# Fitting a nanobody to dihydrodipicolinate reductase

The surface covered by this nanobody was a patch of strands and loops on dihydrodipicolinate reductase from Alphaproteobacteria, where aromatic and aliphatic side chains lay among several arginines.

Target sequence: MKKFGFKFILFFLIASPIIASETTISERPDFENLVKDKKLERFLISLSVTSDGKIEGSAAGRDVSGDWNWIDGYFCRTLMWGERELKYNCQKVTFDGRRLRFISDRGAGQSASFALR

Starting nanobody: QVQLVESGGGLVQAGGSLRLSCAASGFTSSLIYVAWFRRAPGKEREFVAAIIGYNGKIFYTDSVKGRFTISRDHAKNTVSLQMNSLRPEDTAVYYCATLLAVNLDDYWGQGTRVTVSA

Here is the predicted structure of the unmutated complex.
């Protein structure tokens, strides 16, 4: 009888919730595995990022297109939003188990996060 | 550089009204949207309302339709959220956010607290 109360404390210690932490995605194959056959989605934005180096989708009712490459641990890309050319940027990529986050200027800039659907 | 400053939060009784404002400097024709999001304690941020920059189209989450009205004053570079028939479940920190076409990055205000008492 006394042994039963002792063991339940031990089980709670191993089940402690882990605060969601972001892992830096440093390798191209790891990034490709995360985005393969997925939509990267956030409010009014849906994108596909394909292993052939293309970005396609939409944002707020206009087409998005672009090209990407993996350079020195960064996601480096061009983007068009409709006919507007967006600034070329190399982004640090992190993943928290649910969302991919792209941090502009090799991690020093603003960021955007996307759900994988 | 875009800066967003929210105002108009406070304590209000259920059934009451508040008007939130988002003052922005640096709003441009490249604006994709301006939106209000909210975060209740212990929950993720959720979408409330948005207005699309290039066509003025407006979106609401279902739980606020008919009670909340988003509007934009181009001359004052402000976006407002009129909140009527407030409920305790509307209690949250309300954030103004914008998406710019320059790099598809989010810009966020610091938030304004809304508390709706029963």
């Amino acid at each position: 009888m006394k042994k039963f109360g002792f063991k339940f404390i031990l089980f709670f210690l191993i089940a402690s919730p882990i605060i969601a932490s972001e892992t830096t995605i440093s390798e191209r194959p790891d990034f490709e595995n995360l985005v393969k056959d997925k939509k990267l989605e956030r409010f009014l934005i849906s994108l596909s990022v394909t292993s052939d180096g293309k970005i396609e989708g939409s944002a707020a009712g206009r087409d998005v297109s672009g090209d990407w490459n993996w350079i020195d641990g960064y996601f480096c890309r061009t983007l068009m939003w409709g006919e507007r050319e967006l600034k070329y940027n190399c982004q640090k990529v992190t993943f928290d188990g649910r969302r991919l986050r792209f941090i502009s200027d090799r991690g020093a800039g603003q960021s955007a996060s996307f759900a994988l659907r | 550089q875009v800066q967003l400053v929210e105002s108009g939060g406070g304590l209000v009784q259920a059934g009451g009204s508040l008007r939130l404002s988002c003052a922005a400097s640096g709003f441009t024709s490249s604006l994709i949207y301006v939106a209000w999001f909210r975060r209740a304690p212990g929950k993720e941020r959720e979408f409330v309302a948005a207005i699309i920059g290039y066509n003025g189209k407006i979106f609401y989450t279902d739980s606020v339709k008919g009670r909340f009205t988003i509007s934009r004053d181009h001359a004052k570079n402000t976006v407002s959220l009129q909140m009527n028939s407030l409920r305790p479940e509307d209690t949250a920190v309300y954030y103004c956010a914008t998406l710019l076409a320059v790099n598809l990055d989010d810009y966020w205000g610091q938030g304004t607290r809304v508390t709706v008492s029963a």

Numbering runs sequentially along each chain, without an antibody scheme. Initially, the binder's Tyr33, Phe37, Phe47 and Ala50 gathered around target Phe43, while its Ile32, Tyr54 and Ala101, one from each binding loop (CDR1 to CDR3), met target Trp81.

All structures and effects on binding were computed, not measured. Each mutant was built from and compared with the current lead, beginning with the starting nanobody.

## 1. I32D, Y33F and D105S

Together, I32D, Y33F and D105S were predicted to compromise affinity. Binder Ile32 had rested against target Trp81 and Tyr33 against Phe43, while Asp105 had hydrogen-bonded to target Ser104. No reliable pose emerged. A charge beside the tryptophan may have been costly, but that substitution was not isolated.

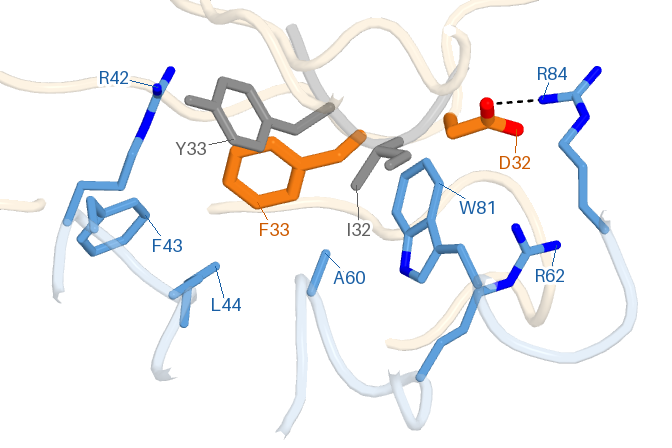
Y33F and I32D near target Phe43 and Trp81, with old side chains gray, new ones orange and target residues blue. Only one of the repeated predictions is pictured each time, with dashes for its possible hydrogen bonds; some don't hold up in repeat predictions, and the text doesn't count them.

## 2. Y54E, A101L and D105Q

With Y54E, A101L and D105Q, the nanobody was modelled to bind more loosely, and its placement was uncertain. Binder Tyr54 had lain against target Arg62 and Trp81, Ala101 against Trp81 and Arg84, and Asp105 against Gln110. Losing the aromatic ring was one possible cause.

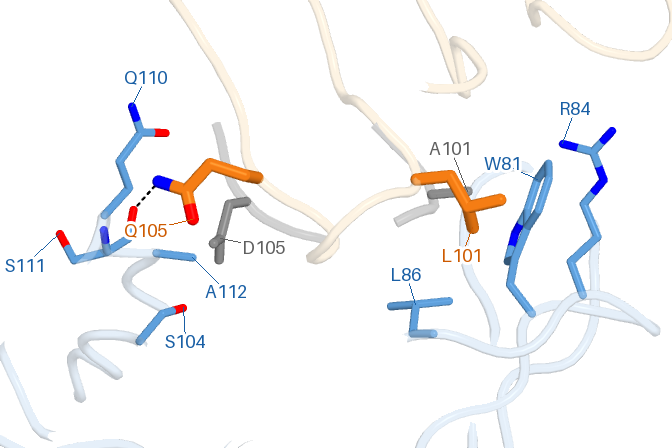
D105Q and A101L with target Trp81, Arg84, Ser104 and Gln110.

## 3. Y54F, F59S and N103G

The combination of Y54F, F59S and N103G was predicted to weaken binding greatly, leaving no dependable pose. It removed the hydroxyl of binder Tyr54, a residue hydrogen-bonded to target Ala60's backbone, and the Phe59 ring that touched target Leu44. Glycine may also have loosened CDR3.

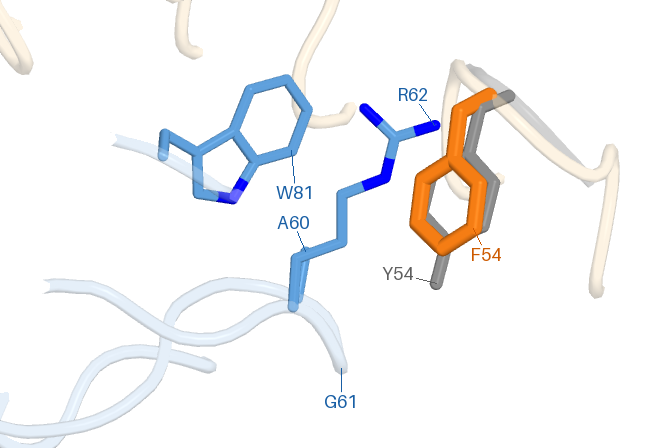
Y54F beside target Ala60, Arg62 and Trp81.

## 4. F59V, V102I and N103V

Our model suggested that F59V, V102I and N103V hindered recognition. Binder Phe59 had contacted target Leu44, Val102 had bonded backbone to backbone with target Lys87, and Asn103 had grazed target Arg77 and Leu86. Without a trustworthy new pose, the cause stayed open.

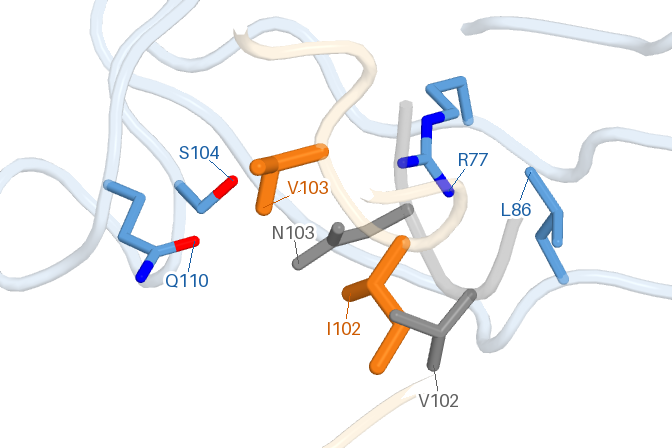
V102I and N103V near target Arg77 and Leu86.

## 5. Y54D

The Y54D substitution sharply reduced predicted affinity, and the mutant could not be placed reliably. This single change showed the importance of CDR2's tyrosine. Aspartate probably could neither cover target Arg62 and Trp81 as a ring did nor reproduce the hydrogen bond to Ala60's backbone.

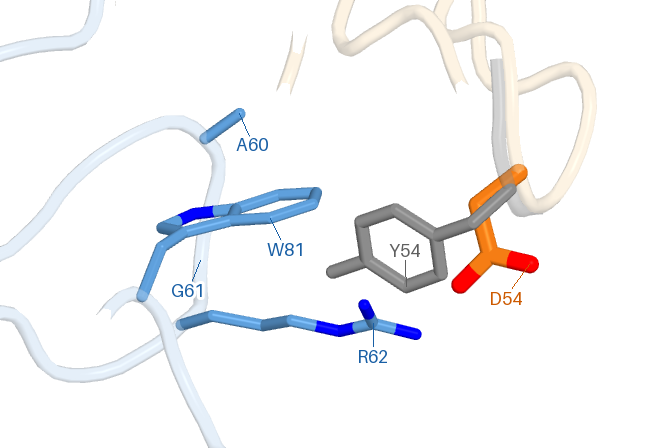
Y54D laid onto the earlier design's pose, beside target Ala60, Arg62 and Trp81.

## 6. N55G, V102L and N103D

Carrying N55G, V102L and N103D, the binder was expected to hold the target far more loosely. Its Asn55 had lacked a steady partner, Asn103 had made only glancing contacts, and Val102 had bonded through its backbone. These contacts did not explain the loss, and no clear pose was available.

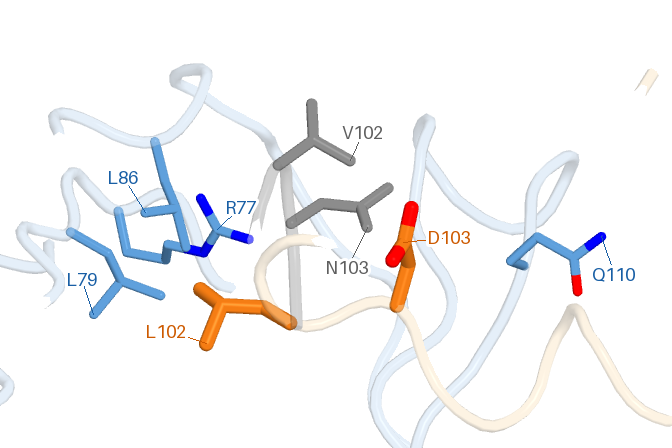
V102L and N103D laid onto the earlier design's pose, near target Arg77, Leu79 and Leu86.

## 7. L99I

L99I was predicted to leave binding about unchanged. In CDR3, leucine had leaned on target Ile45, whereas isoleucine leaned on Arg42. One contact apparently substituted for the other, and the change was not kept.

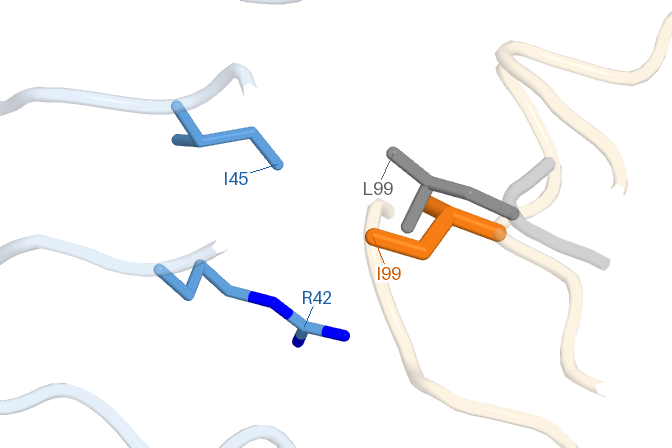
L99I with target Arg42 and Ile45.

## 8. Y33R, A101G and D105N

Modelling suggested that Y33R, A101G and D105N severely hindered recognition, with no convincing pose. The mutant put a charge where tyrosine had met target Phe43, removed a methyl from beside target Trp81 and Arg84, and neutralized the partner of target Ser104. Any of these could have contributed.

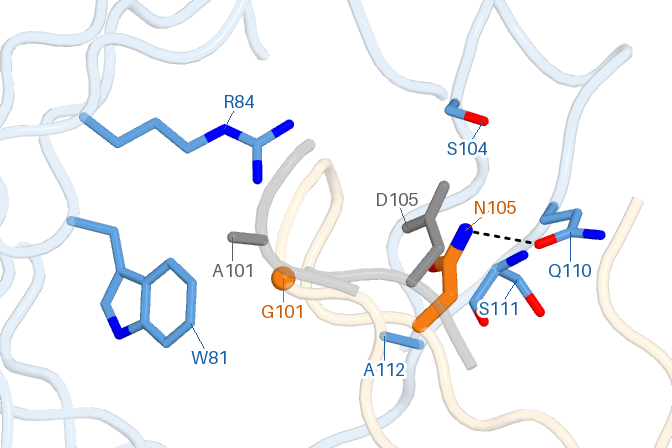
D105N and A101G near target Trp81, Arg84, Ser104 and Gln110.

## 9. I58T, V102I and L104F

The I58T, V102I and L104F substitutions roughly preserved predicted affinity and were not adopted. Binder position 58 still had no steady contact, and Ile102 kept the backbone bond to target Lys87. Phe104 retained target Leu86 and added Ala59, Val64, Leu79 and Trp81, but lost leucine's backbone hydrogen bond to Arg42, perhaps offsetting the extra packing.

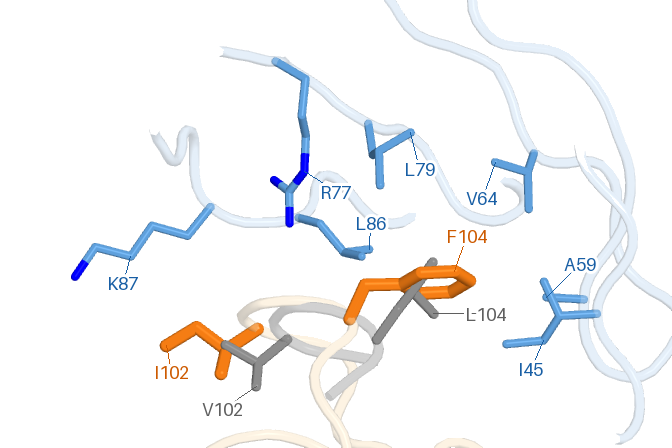
L104F and V102I among target Ala59, Val64, Leu79, Leu86 and Lys87.

## 10. L99V

With L99V, the nanobody was modelled to bind more tightly, and it became the current lead. Leucine had pressed against target Ile45, while the shorter valine only brushed Ile45 and Arg42. Contacts did not explain the gain, though valine may have suited the base of CDR3 better.

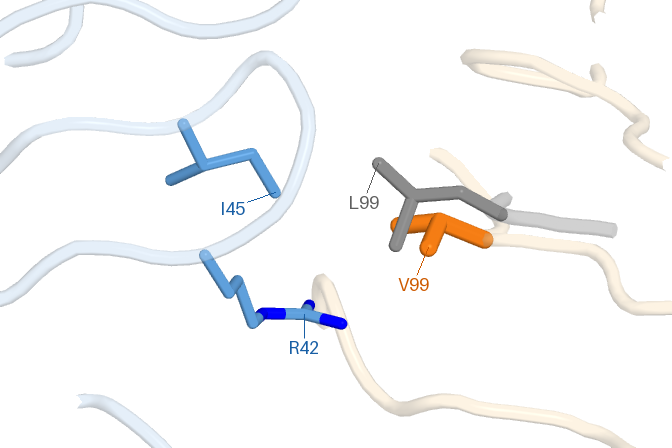
L99V beside target Arg42 and Ile45.

## 11. A101M

A101M was predicted to weaken binding, so alanine stayed. Both side chains touched target Trp81 and Arg84. The longer, more flexible methionine found no new partner and may have been harder to accommodate.

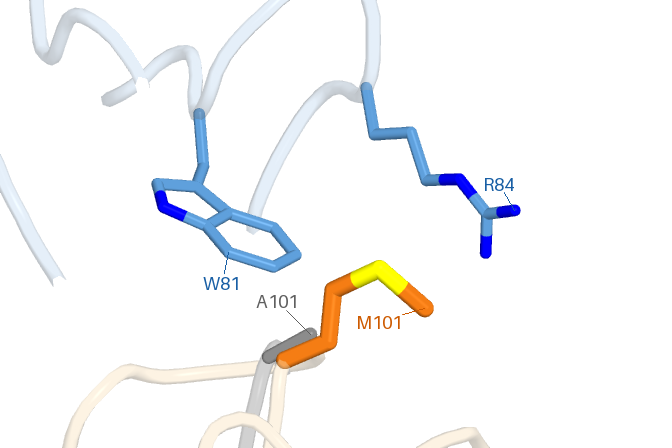
A101M against target Trp81 and Arg84.

## 12. L104V

Our model suggested that L104V had little effect on recognition, and the current lead stood. Valine kept the backbone bond to target Arg42 but exchanged Leu79 and Leu86 for Gln110. As the pose shifted, binder Val102 gained a backbone bond to Arg42 and contact with target Leu79 and Trp81. Meanwhile, binder Tyr54 lost its bond to Ala60, and Ala101 left Trp81 and Arg84. Gains and losses seemed to cancel.

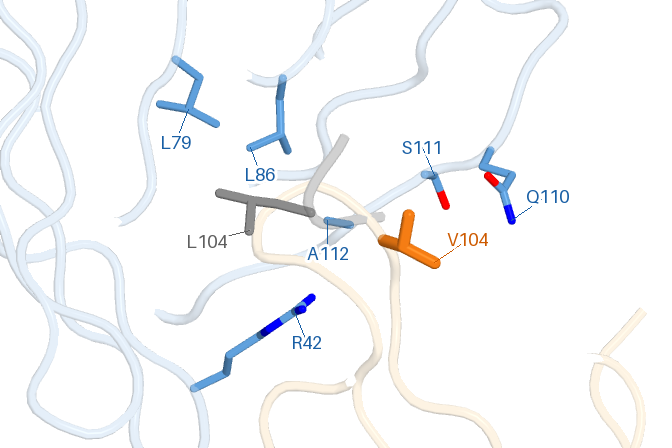
L104V with target Arg42, Leu79, Leu86 and Gln110.

## 13. D106R

The D106R substitution badly compromised predicted affinity, and no credible pose remained. Binder Asp106 had formed a salt bridge with target Arg42 and a backbone bond with Ser111. Reversing the charge probably turned attraction into repulsion.

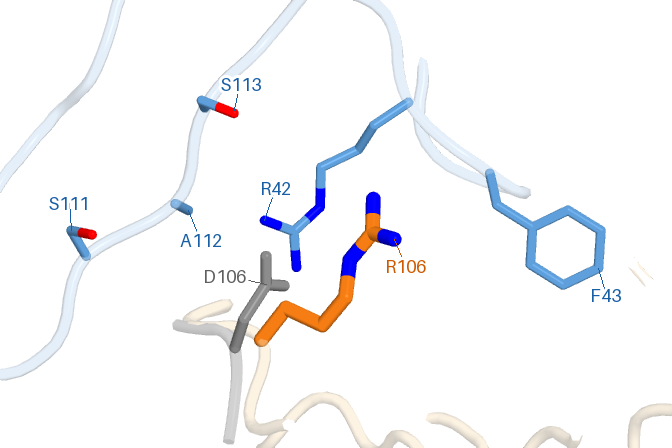
D106R near target Arg42 and Ser111.

## 14. S29F

With S29F, the binder was expected to bind much like the current lead, which stayed in place. Serine and phenylalanine alike only skimmed target Arg84, so the added ring apparently found little to grip.

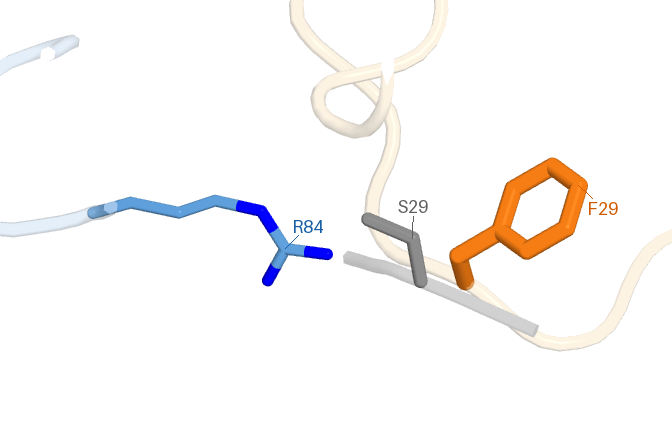
S29F beside target Arg84.

## 15. L31I, N103D and L104F

Together, L31I, N103D and L104F were predicted to strengthen binding, and all three were carried forward. Binder position 31 still grazed target Trp81, and positions 103 and 104 kept their backbone bonds to target Arg77 and Arg42, respectively. Phe104 retained target Leu86 and traded Leu79 for Ala59, Val64 and Trp81. Broader packing or a negative charge near Arg77 could have helped, but neither was tested alone.

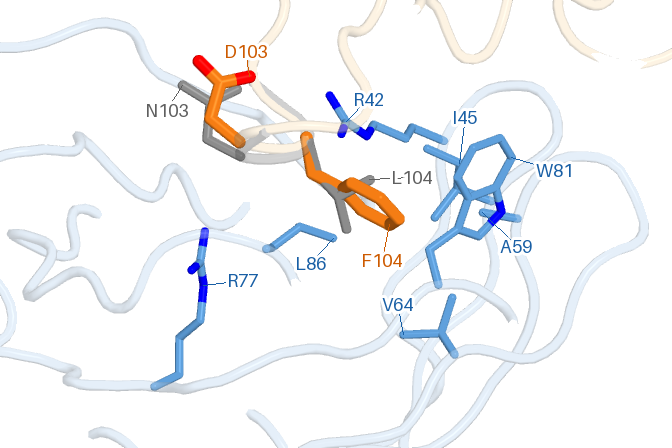
L104F and N103D among target Arg42, Ala59, Val64, Arg77, Trp81 and Leu86.

## 16. V34I

Modelling suggested that V34I left recognition essentially unaffected, and it was not retained. Neither side chain steadily touched the target. The neighbouring binder Tyr33 lost a hydrogen bond to target Phe43's backbone, at little apparent cost.

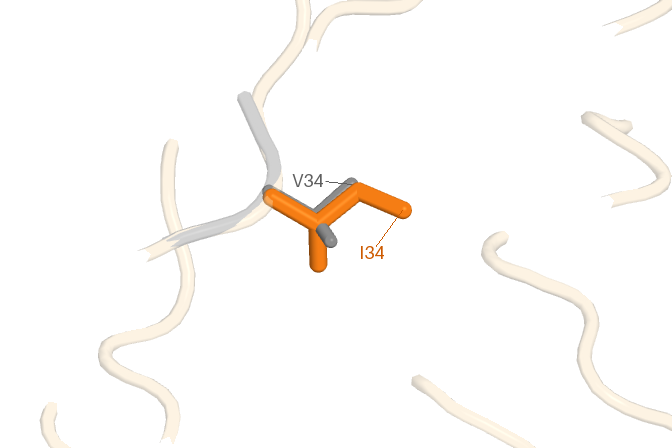
V34I, with no target residue close enough to be drawn.

## 17. F104V

The F104V substitution greatly boosted predicted affinity, making this mutant the current lead. Valine left phenylalanine's hydrophobic partners for target Gln110 while keeping the backbone bond to Arg42. The pose shifted, and binder Val102 gained its own backbone bond to Arg42 and settled against target Leu79 and Trp81. Binder Tyr33's hydrogen bond and Ala50's contact with target Phe43 disappeared, as did Ala101's contact with Trp81.

Valine had produced a similar shift in mutant 12 without a gain. This time the binder carried Ile31 and Asp103, the latter forming a salt bridge with target Arg77, and Tyr54 kept its hydrogen bond. Valine's value therefore seemed to depend on the surrounding sequence.

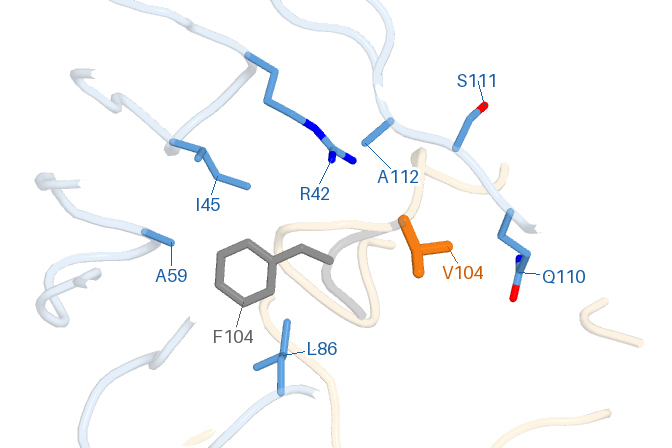
F104V with target Arg42, Ala59, Leu86 and Gln110.

## 18. D103S, V104A and D105S

With D103S, V104A and D105S, the nanobody was modelled to bind far more loosely. Binder Ser103 lost the salt bridge to target Arg77, and Ala104 kept its Arg42 bond but left Gln110. Ser105 touched Gln110 in place of aspartate's hydrogen bonds and packing along target Ser111 to Ser113. Contacts gained elsewhere, including binder Phe59 against target Leu44, apparently could not compensate.

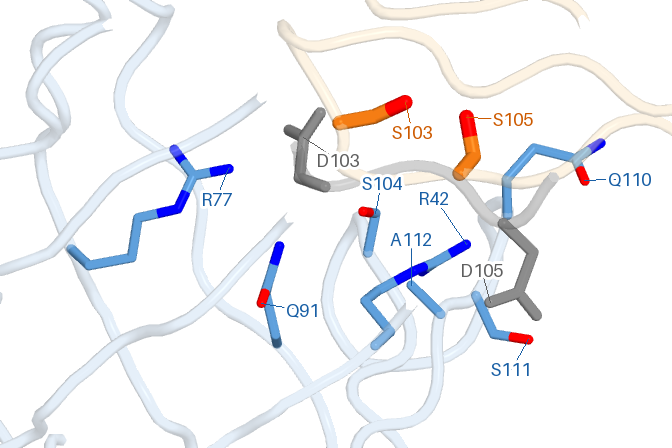
D103S and D105S near target Arg77, Gln91, Gln110 and Ser111.

## 19. Y54N

Y54N was predicted to weaken binding, so tyrosine stayed. Asparagine still met target Arg62 but lost Trp81 and the hydrogen bond to Ala60's backbone. It can donate hydrogen bonds, but probably lacked tyrosine's reach.

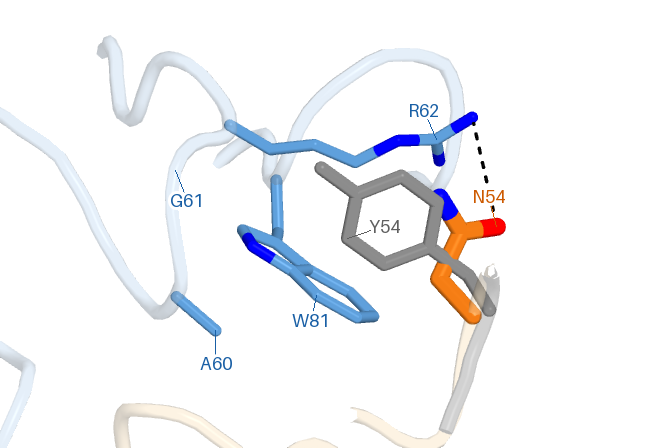
Y54N beside target Ala60, Arg62 and Trp81.

## The resulting design

The best design was mutant 17, carrying L31I, L99V, N103D and L104V relative to the start. It was predicted to bind far better than the starting nanobody, with a confidently modelled interface.

Final sequence: QVQLVESGGGLVQAGGSLRLSCAASGFTSSIIYVAWFRRAPGKEREFVAAIIGYNGKIFYTDSVKGRFTISRDHAKNTVSLQMNSLRPEDTAVYYCATVLAVDVDDYWGQGTRVTVSA

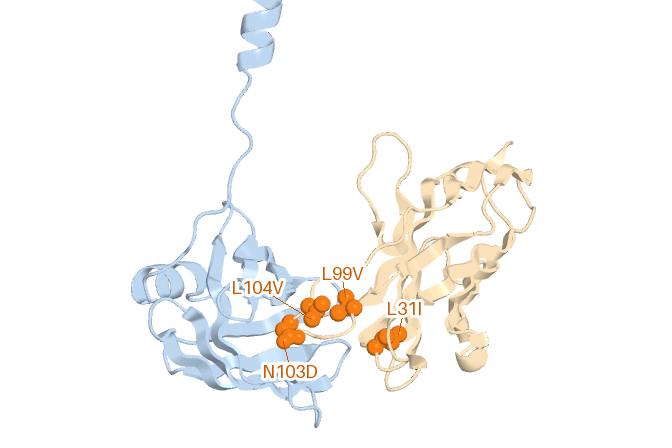
The whole final complex, with the target pale blue, the binder pale orange and side chains that differ from the start as orange spheres.

## What this target wants from a binder

The predictions favored hydrophobic cover for two target rings: binder Tyr33, Phe37 and Phe47 around Phe43, and binder Ile32, Tyr54 and Val102 around Trp81. Position 54 did best as tyrosine, which combined a broad ring with a hydrogen bond to target Ala60's backbone.

In CDR3, they favored valines at 102 and 104 with their backbones bonded to target Arg42, Asp103 paired with target Arg77, and Asp105 lying along target Ser111 to Ser113. More bulk was not reliably better: valine was preferred at 99, and also at 104 once Ile31 and Asp103 were present.

The predictions argued against short polar residues at binder position 54, methionine at 101, arginine at 106 near target Arg42, and trimming positions 103 to 105 together to serine and alanine.